# Substitutions in a minibinder against a RimI-like acetylase

The target is a ribosomal protein S18 acetylase RimI-like enzyme from Microbacteriaceae.

Target sequence: MTTIRRGVAEDSHSVFLLARQFQTGRVPINIDDFQIAYENVLRHRDQETNVLFVVENDMSVVVGYSLMSVSRLLHASGLTAFLQEIVVDAEERGSGLGSSLVDANESYCVSRGVRQLSMATSRAGEFYHRLGYHAVGEYFKKVLELG

Starting binder, the first parent: MSRILRMLKRVFEELKEMLSKGEISPDDALYLYEQSYRELWRVAKKNASPEEKEKIKKERREFRKLIRELKKKQ

Modelled complex:
């Protein structure tokens, strides 16, 4: 039986290793920077702006996570959410854990009056289409030079 | 081999690769391994045979030996 719950401090090692597993084309994440970011995600949990879920497999071992940001958009007259990260361990894929994480984030959004949940993806479009999501635009990125 | 031992061996190999690339310090690798070991041992303590428990403990000893050898080069 799999379980989805809010992430806690004791999950940091599992989330770090999962995050490293799927990082491609970028400088590898540094554990010290990760720990700072992870602590900040947990510190802001009471404000409901950084929602970290983890999924445990049938042995109660963390094998996936999702990170959702919740923010207010002026034109939407309410709260919106963006699924920033979703990672399932490679050996656990195909077992429905990804859709279970999305379901948990959707349920959180509904319970908090969040009107929409969105994400950007280059390779998971069919997955999200099956879950009822529609493409609504293009996601643009520019790497900025700092000083 | 059991799911628990398989998971622990994967952590071993991931951390070993990070160490070889200089992406993580020996102390940080040991921390991550020990946290993973503690989580998996909680499951093994309740569910694994004595033989399987010994294989899991041996895996931990091998990782700790690797860390000790790497720290001698500092």
């Amino acid at each position: 039986m799999t379980t989805i719950r809010r992430g806690v401090a004791e999950d940091s090692h599992s989330v770090f290793l999962l995050a490293r597993q799927f990082q491609t084309g970028r400088v590898p994440i540094n554990i010290d920077d990760f720990q700072i970011a992870y602590e900040n995600v947990l510190r802001h949990r009471d404000q409901e702006t950084n929602v970290l879920f983890v999924v445990e497999n049938d042995m109660s071992v963390v094998v996936g996570y999702s990170l959702m940001s919740v923010s207010r958009l002026l034109h939407a007259s309410g709260l919106t959410a963006f699924l920033q990260e979703i990672v399932v361990d490679a050996e656990e894929r195909g077992s429905g854990l990804g859709s279970s994480l999305v379901d948990a984030n959707e349920s959180y959004c509904v319970s908090r009056g969040v009107r929409q949940l969105s994400m950007a993806t280059s390779r998971a479009g069919e997955f999200y289409h099956r879950l009822g999501y529609h493409a609504v635009g293009e996601y643009f990125k520019k790497v900025l030079e700092l000083g | 081999m059991s799911r628990i031992l398989r998971m622990l061996k994967r952590v071993f190999e991931e951390l070993k690769e990070m160490l070889s690339k200089g992406e993580i310090s020996p102390d940080d690798a040991l921390y991550l391994y020990e946290q993973s070991y503690r989580e998996l041992w909680r499951v093994a303590k309740k569910n694994a045979s004595p033989e399987e428990k010994e294989k899991i403990k041996k895996e931990r000893r091998e990782f700790r030996k690797l860390i000790r050898e790497l720290k001698k080069k500092q």

All structures and changes in binding described here are computed, not measured.

## The binder's first two helices

How does the Arg10His/Leu32Phe/Gln35Phe variant fare against the target compared with the parent?

Prediction: Far worse, with no reliable placement on the target. In the parent, helix 1's Arg10 forms salt bridges with target Asp89 and Glu91. On helix 2, Leu32 rests against target His13, Phe16 and Ile31, and Gln35 against His13. Histidine is short and mostly uncharged, and two new rings may crowd His13.

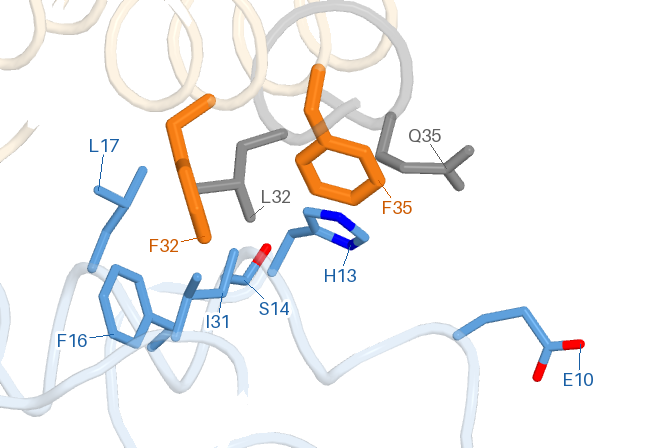
Leu32Phe and Gln35Phe (old side chains gray, new orange) beside target His13, Phe16 and Ile31 (blue). Throughout, dashed lines are the polar contacts of just the one model drawn; a bond that most other predictions lack is treated as absent in the text.

Quick check on Lys53Gln: gain, loss, or wash?

Prediction: A wash. Neither side chain at this helix 3 position makes lasting contact with the target.

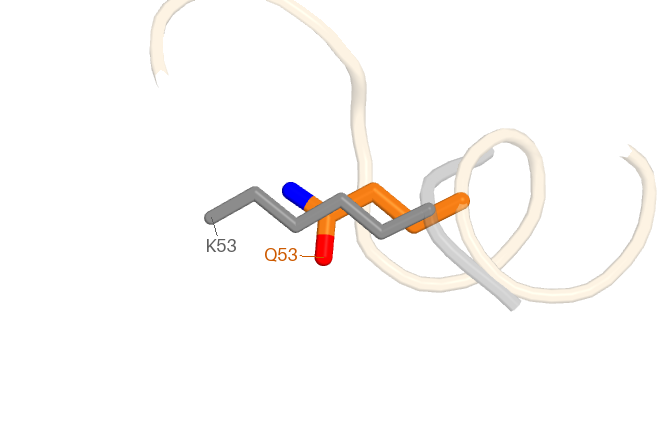
Lys53Gln, with no target residue close enough to draw.

Could Arg10Lys/Leu32Ala give the binder a tighter hold?

Prediction: No, a far looser one, with no dependable bound arrangement. Lysine keeps the charge but lacks arginine's broad, forked tip for bridging two target carboxylates. Alanine removes most of Leu32's hydrophobic surface. Either could be responsible.

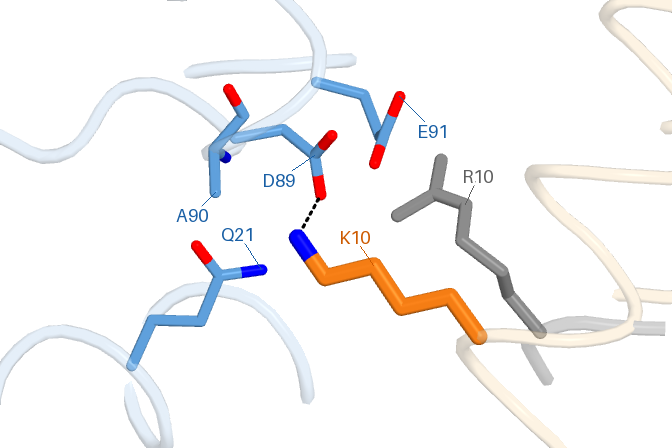
Arg10Lys near target Asp89 and Glu91.

Is binding increased, decreased, or unchanged by Arg3Val/Arg6Lys/Asp28Val?

Prediction: Greatly decreased, and the binder's position becomes uncertain. The parent's Arg3 pairs with target Asp58 and Glu92 and leans on Met59, while Arg6 pairs with target Glu91. Valine cannot form salt bridges, a plausible cost, though the simultaneous replacement of Asp28, beside target Ile31, clouds the cause.

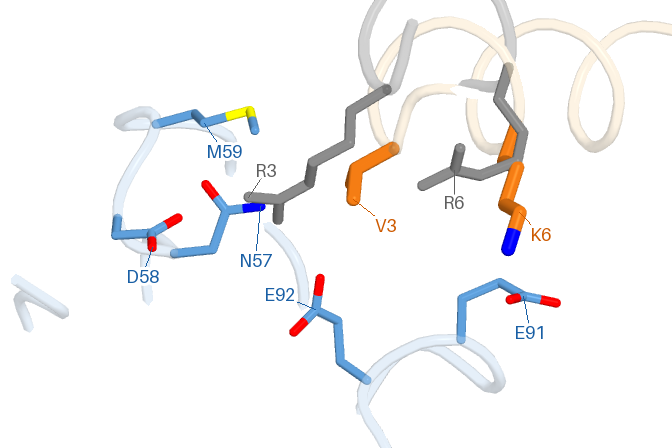
Arg3Val and Arg6Lys near target Asp58, Met59, Glu91 and Glu92.

## Around target Asp32, Met59 and Arg20

Will Asp28Gln let the binder engage the target more strongly?

Prediction: Yes, more strongly. On helix 2, Asp28 lies close to another negative charge, target Asp32. Glutamine hydrogen-bonds to that aspartate and keeps the contact with target Ile31, apparently turning a repulsion into an attraction. This variant becomes the parent.

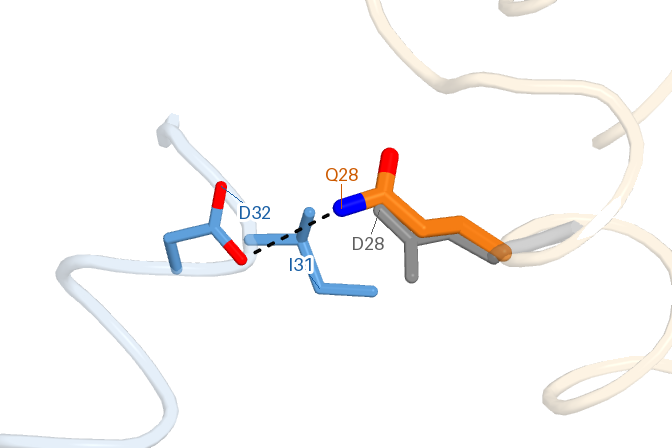
Asp28Gln beside target Ile31 and Asp32.

Suppose Ser20Glu were present. Would this be a poorer binder?

Prediction: No, about as good as before. This helix 1 position has no steady partner on the target, with or without the charge. The parent stays.

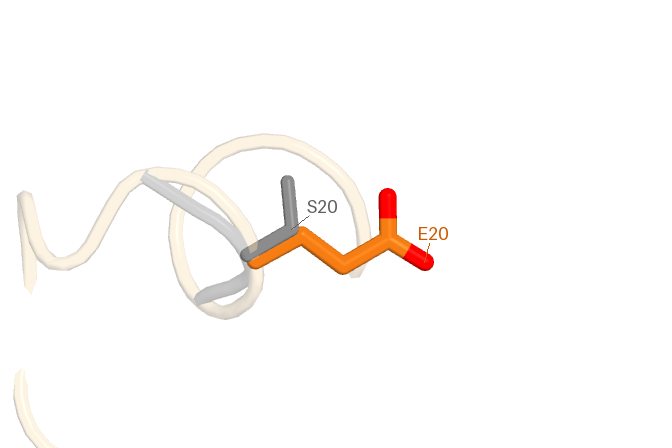
Ser20Glu, with no target residue within drawing range.

How does Arg3Ala/Ile4His/Arg10Glu compare with the parent?

Prediction: It fares far worse, and no convincing complex emerges. Two arginines that pair with target carboxylates are gone, and Glu10 would bring negative charge toward target Asp89 and Glu91. Polar histidine also replaces the isoleucine against target Met59. Each change plausibly hurts.

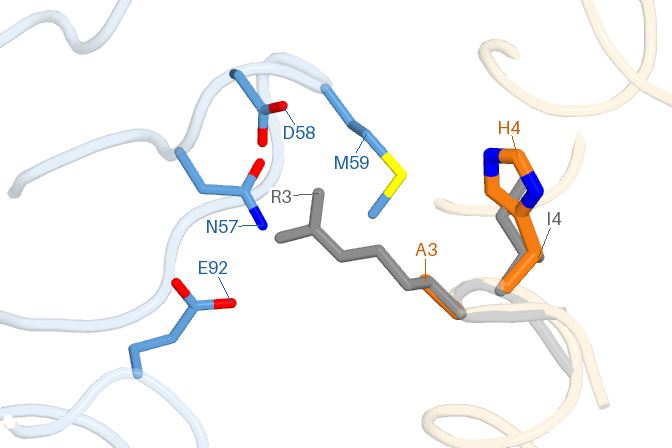
Arg3Ala and Ile4His, laid onto the parent's pose, near target Asp58, Met59 and Glu92.

Is Met18Lys/Glu23Gln a gain, a loss, or a wash?

Prediction: A large loss, leaving the binding geometry unresolved. The parent's Met18, on helix 1, lies against target Phe16 and Arg20, and Glu23, in the following loop, forms a salt bridge with Arg20. The substitutions remove that arginine's negative partner and put a positive charge near it, probably an unfavorable combination.

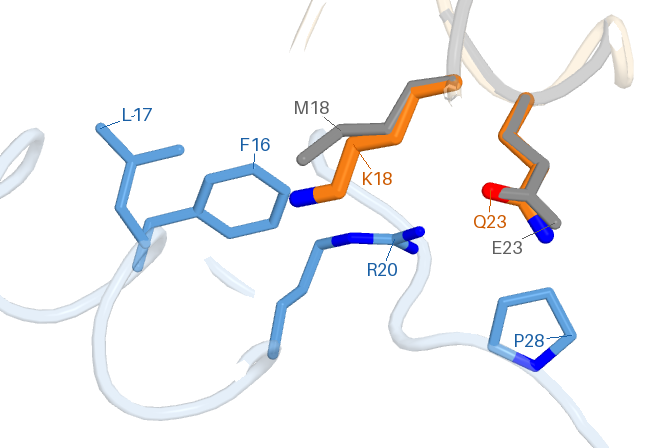
Met18Lys and Glu23Gln, laid onto the parent's pose, near target Phe16, Arg20 and Pro28.

## Around target His13 and Met59

Could Arg3Lys/Gln35Lys/Ser36Ala tighten the binder's hold?

Prediction: No, it loosens greatly. Lys3 keeps the contacts with target Met59 and Glu92 but loses the salt bridge to Asp58, and binder Arg10 no longer lies against target Glu91. Lys35 still meets target His13, and position 36 only grazes the target either way. A weakened grip on the acidic residues is one possible cause.

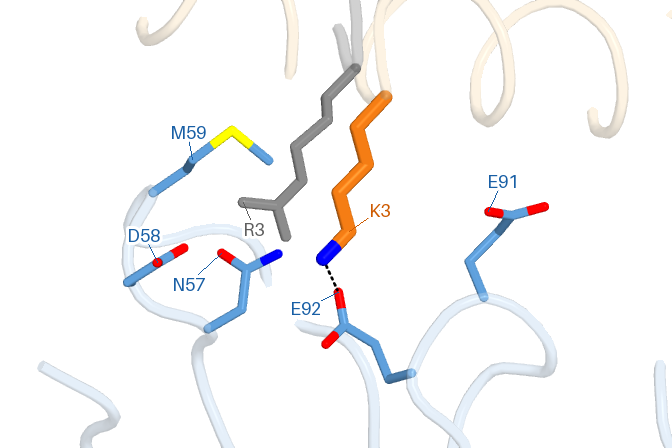
Arg3Lys near target Asp58, Met59 and Glu92.

Does Tyr31Trp/Gln35Ala increase binding, decrease it, or leave it unchanged?

Prediction: Binding increases. On helix 2, Tyr31 has no steady target contact, whereas the larger Trp31 reaches target His13. Ala35 keeps glutamine's contact with that histidine and, one turn away, may leave room for the indole. Their separate contributions are unknown, and both pass into the new parent.

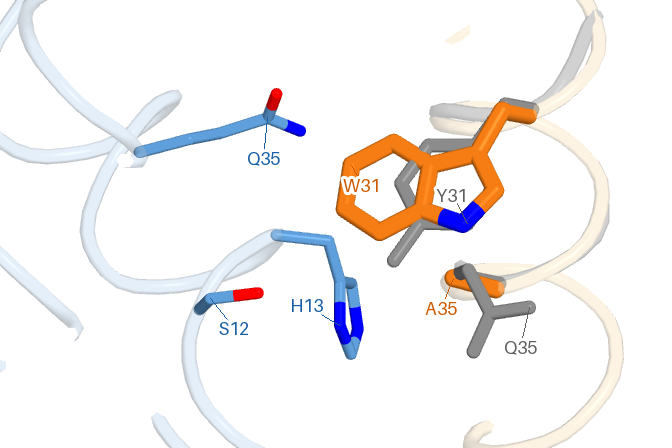
Tyr31Trp and Gln35Ala near target Ser12 and His13.

Will Ser25Thr/Trp41Glu/Asn47Phe make the binder engage more strongly?

Prediction: No, about as strongly. Loop position 25 and helix 2 positions 41 and 47 make no sustained target contact before or after. Binder Met7 gains a contact with target Met59, without evident benefit, and the parent stays.

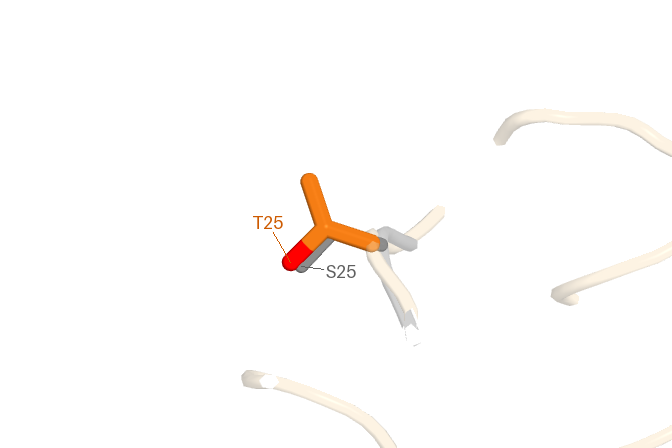
Ser25Thr, with no target residue near enough to show.

Suppose the binder carried Met18Ala/Val43Ala. Would it bind more poorly?

Prediction: No, about as well. Ala18 gives up methionine's packing on target Phe16 and Arg20, and helix 2's Ala43 only brushes target Met59, which valine rests against. Binder Arg6 gains a salt bridge with target Glu91. The lost packing seems dispensable, but the parent is kept.

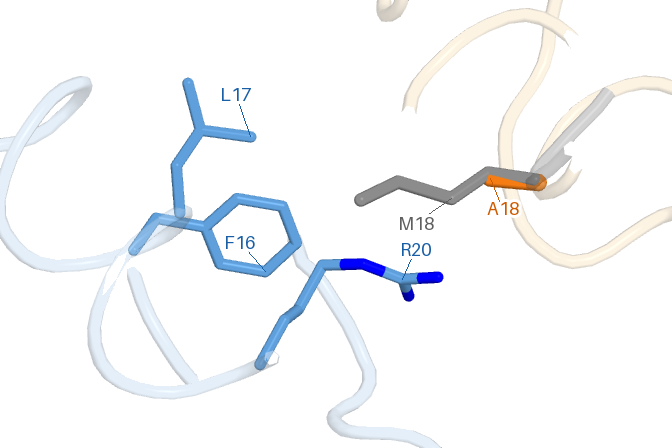
Met18Ala near target Phe16, Leu17 and Arg20.

How does Ile4Leu/Val43Ala/Asn47Phe fare relative to the parent?

Prediction: It fares better. Leu4 settles against target Met59, which this parent's Ile4 scarcely reaches. Ala43 withdraws from Met59, while Phe47 now packs against it, as Asn47 does not. Phe47 makes no such contact in the earlier variant retaining Val43, so alanine may open space for the ring. Enclosing the hydrophobic methionine plausibly explains the gain, though no substitution is isolated. All three are carried forward.

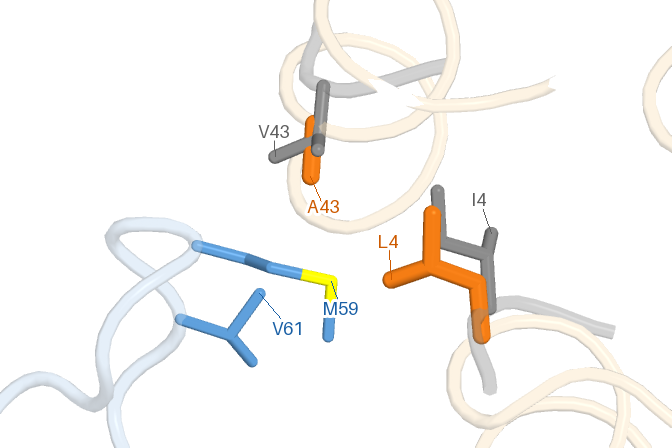
Val43Ala and Ile4Leu near target Met59 and Val61.

Quick check on Val11Phe/Leu32Phe/Glu39Ser: gain, loss, or wash?

Prediction: A large loss. Phe11 keeps valine's contact with target Leu17, and Phe32 keeps leucine's partners. On helix 2, however, Glu39 hydrogen-bonds to target His13, Ser14 and the Val62 backbone and rests on Val61, whereas short Ser39 merely skims His13. That lost network is the likeliest cause, although the rings may also fit poorly. A new salt bridge from binder Glu14 to target Arg20 does not compensate.

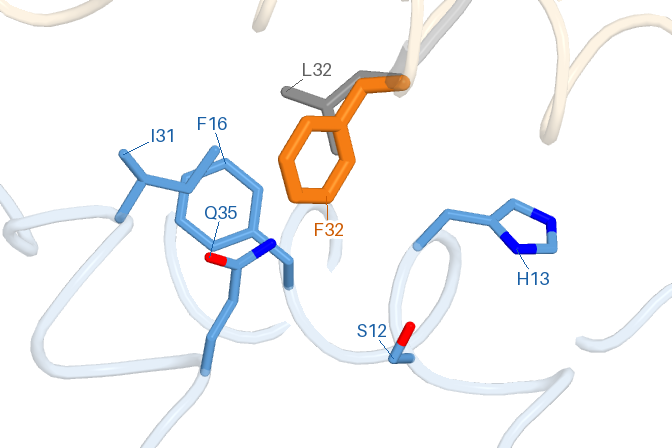
Leu32Phe beside target His13, Phe16 and Ile31.

## Around target Arg20 and Ile31

Could Ser2Gly/Met18Ala give a tighter hold?

Prediction: No, the hold stays similar. Position 2 has no steady target contact either way. Ala18 again sheds methionine's packing, and binder Ile24 loses touch with target Ile31, at little apparent cost. The parent stays.

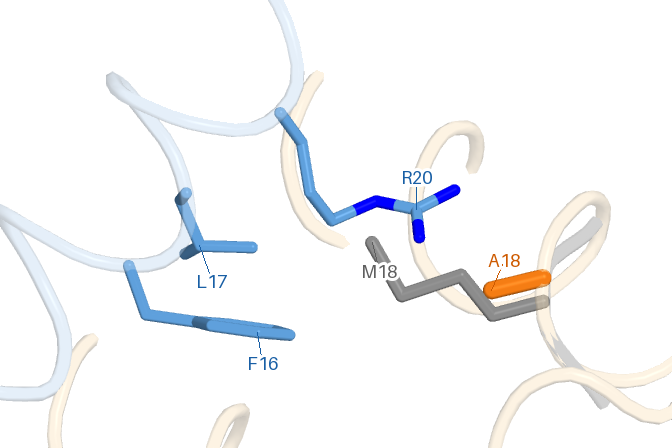
Met18Ala beside target Phe16 and Arg20.

Classify the effect of Ile24Leu/Ser25Thr on binding: increased, decreased, or unchanged?

Prediction: Essentially unchanged. In the loop, leucine supplies much the same hydrophobic contact with target Ile31 as isoleucine, and position 25 still has no partner. Neither substitution is kept.

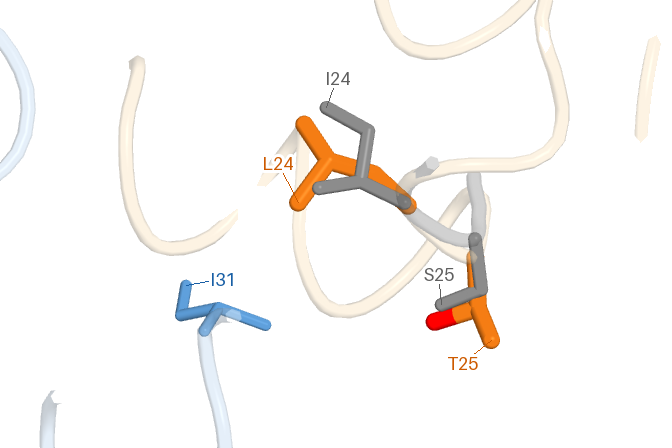
Ile24Leu and Ser25Thr near target Ile31.

Will Glu14Trp/Glu23Asp let the binder engage more strongly?

Prediction: No, about as strongly. On helix 1, Trp14 lies against target Leu17 and Gln21, where glutamate only grazes Leu17. Asp23 loses the contact with target Pro28 but preserves the salt bridge to Arg20, which may matter more than chain length. Added contact brings no net gain, so the parent stays.

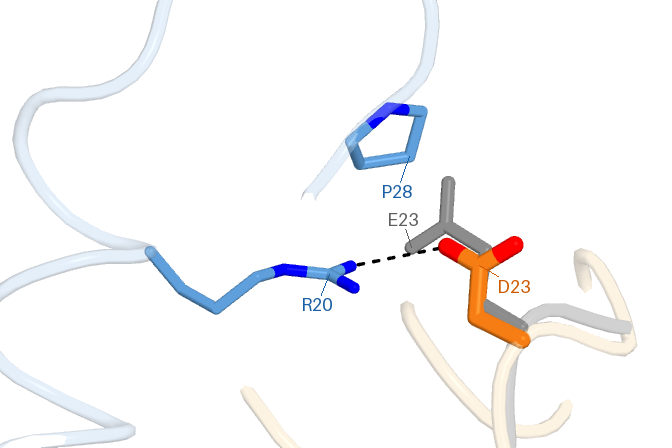
Glu23Asp near target Arg20 and Pro28.

Suppose Met18Ala/Tyr37Phe/Ile56Met were present. Would this be a poorer binder?

Prediction: No, about as good as before. Positions 37 and 56, on helices 2 and 3, stay out of steady contact. Ala18 barely reaches target Arg20, and binder Ile24 again loses target Ile31. This tolerance suggests that the Met18Lys/Glu23Gln loss stems from charge rather than missing methionine. The parent stays.

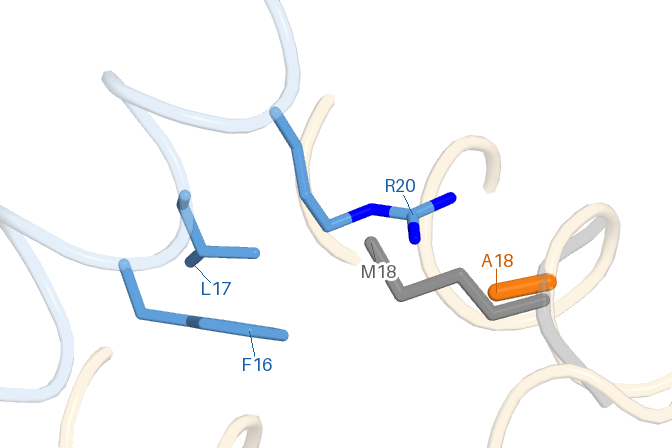
Met18Ala with target Phe16, Leu17 and Arg20.

## The whole interface

The best design carries Ile4Leu/Asp28Gln/Tyr31Trp/Gln35Ala/Val43Ala/Asn47Phe. It is predicted to bind far better than the starting binder, with a confidently modelled interface, although Trp31's contact with target His13 is not a steady feature of this final model.

Final binder: MSRLLRMLKRVFEELKEMLSKGEISPDQALWLYEASYRELWRAAKKFASPEEKEKIKKERREFRKLIRELKKKQ

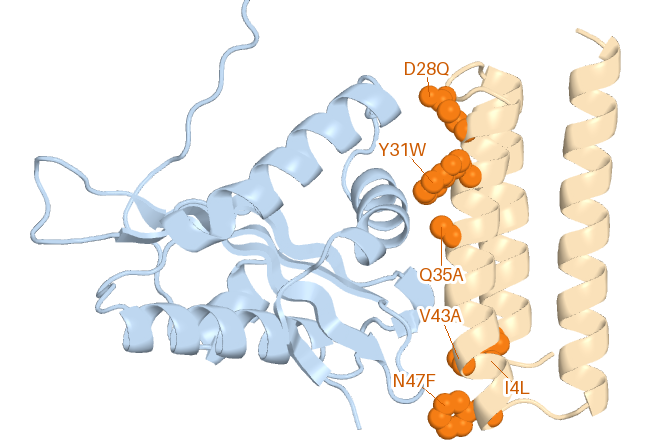
The final complex, with the target pale blue, the binder pale orange and side chains that differ from the start as orange spheres.

The predictions favor arginines at binder positions 3, 6 and 10, facing target Asp58, Asp89, Glu91 and Glu92. Every variant replacing one is predicted to bind far worse, even with lysine, though always alongside other substitutions. They also favor an acidic residue at 23 for target Arg20, Glu39 for its hydrogen bonds, and neutral Gln28 opposite target Asp32.

For packing, they favor Leu4 and Phe47 around target Met59, together with small Ala43, and retain Met7 and Leu40 against target Val61. Near target His13, they favor Leu32 and the Trp31/Ala35 pair.

They argue against placing like charges near the target's acidic residues or Arg20, shortening Glu39, or making Leu32 much larger or smaller, though these warnings rest mostly on combined substitutions. Trimming Met18 or changing positions away from the target makes little predicted difference.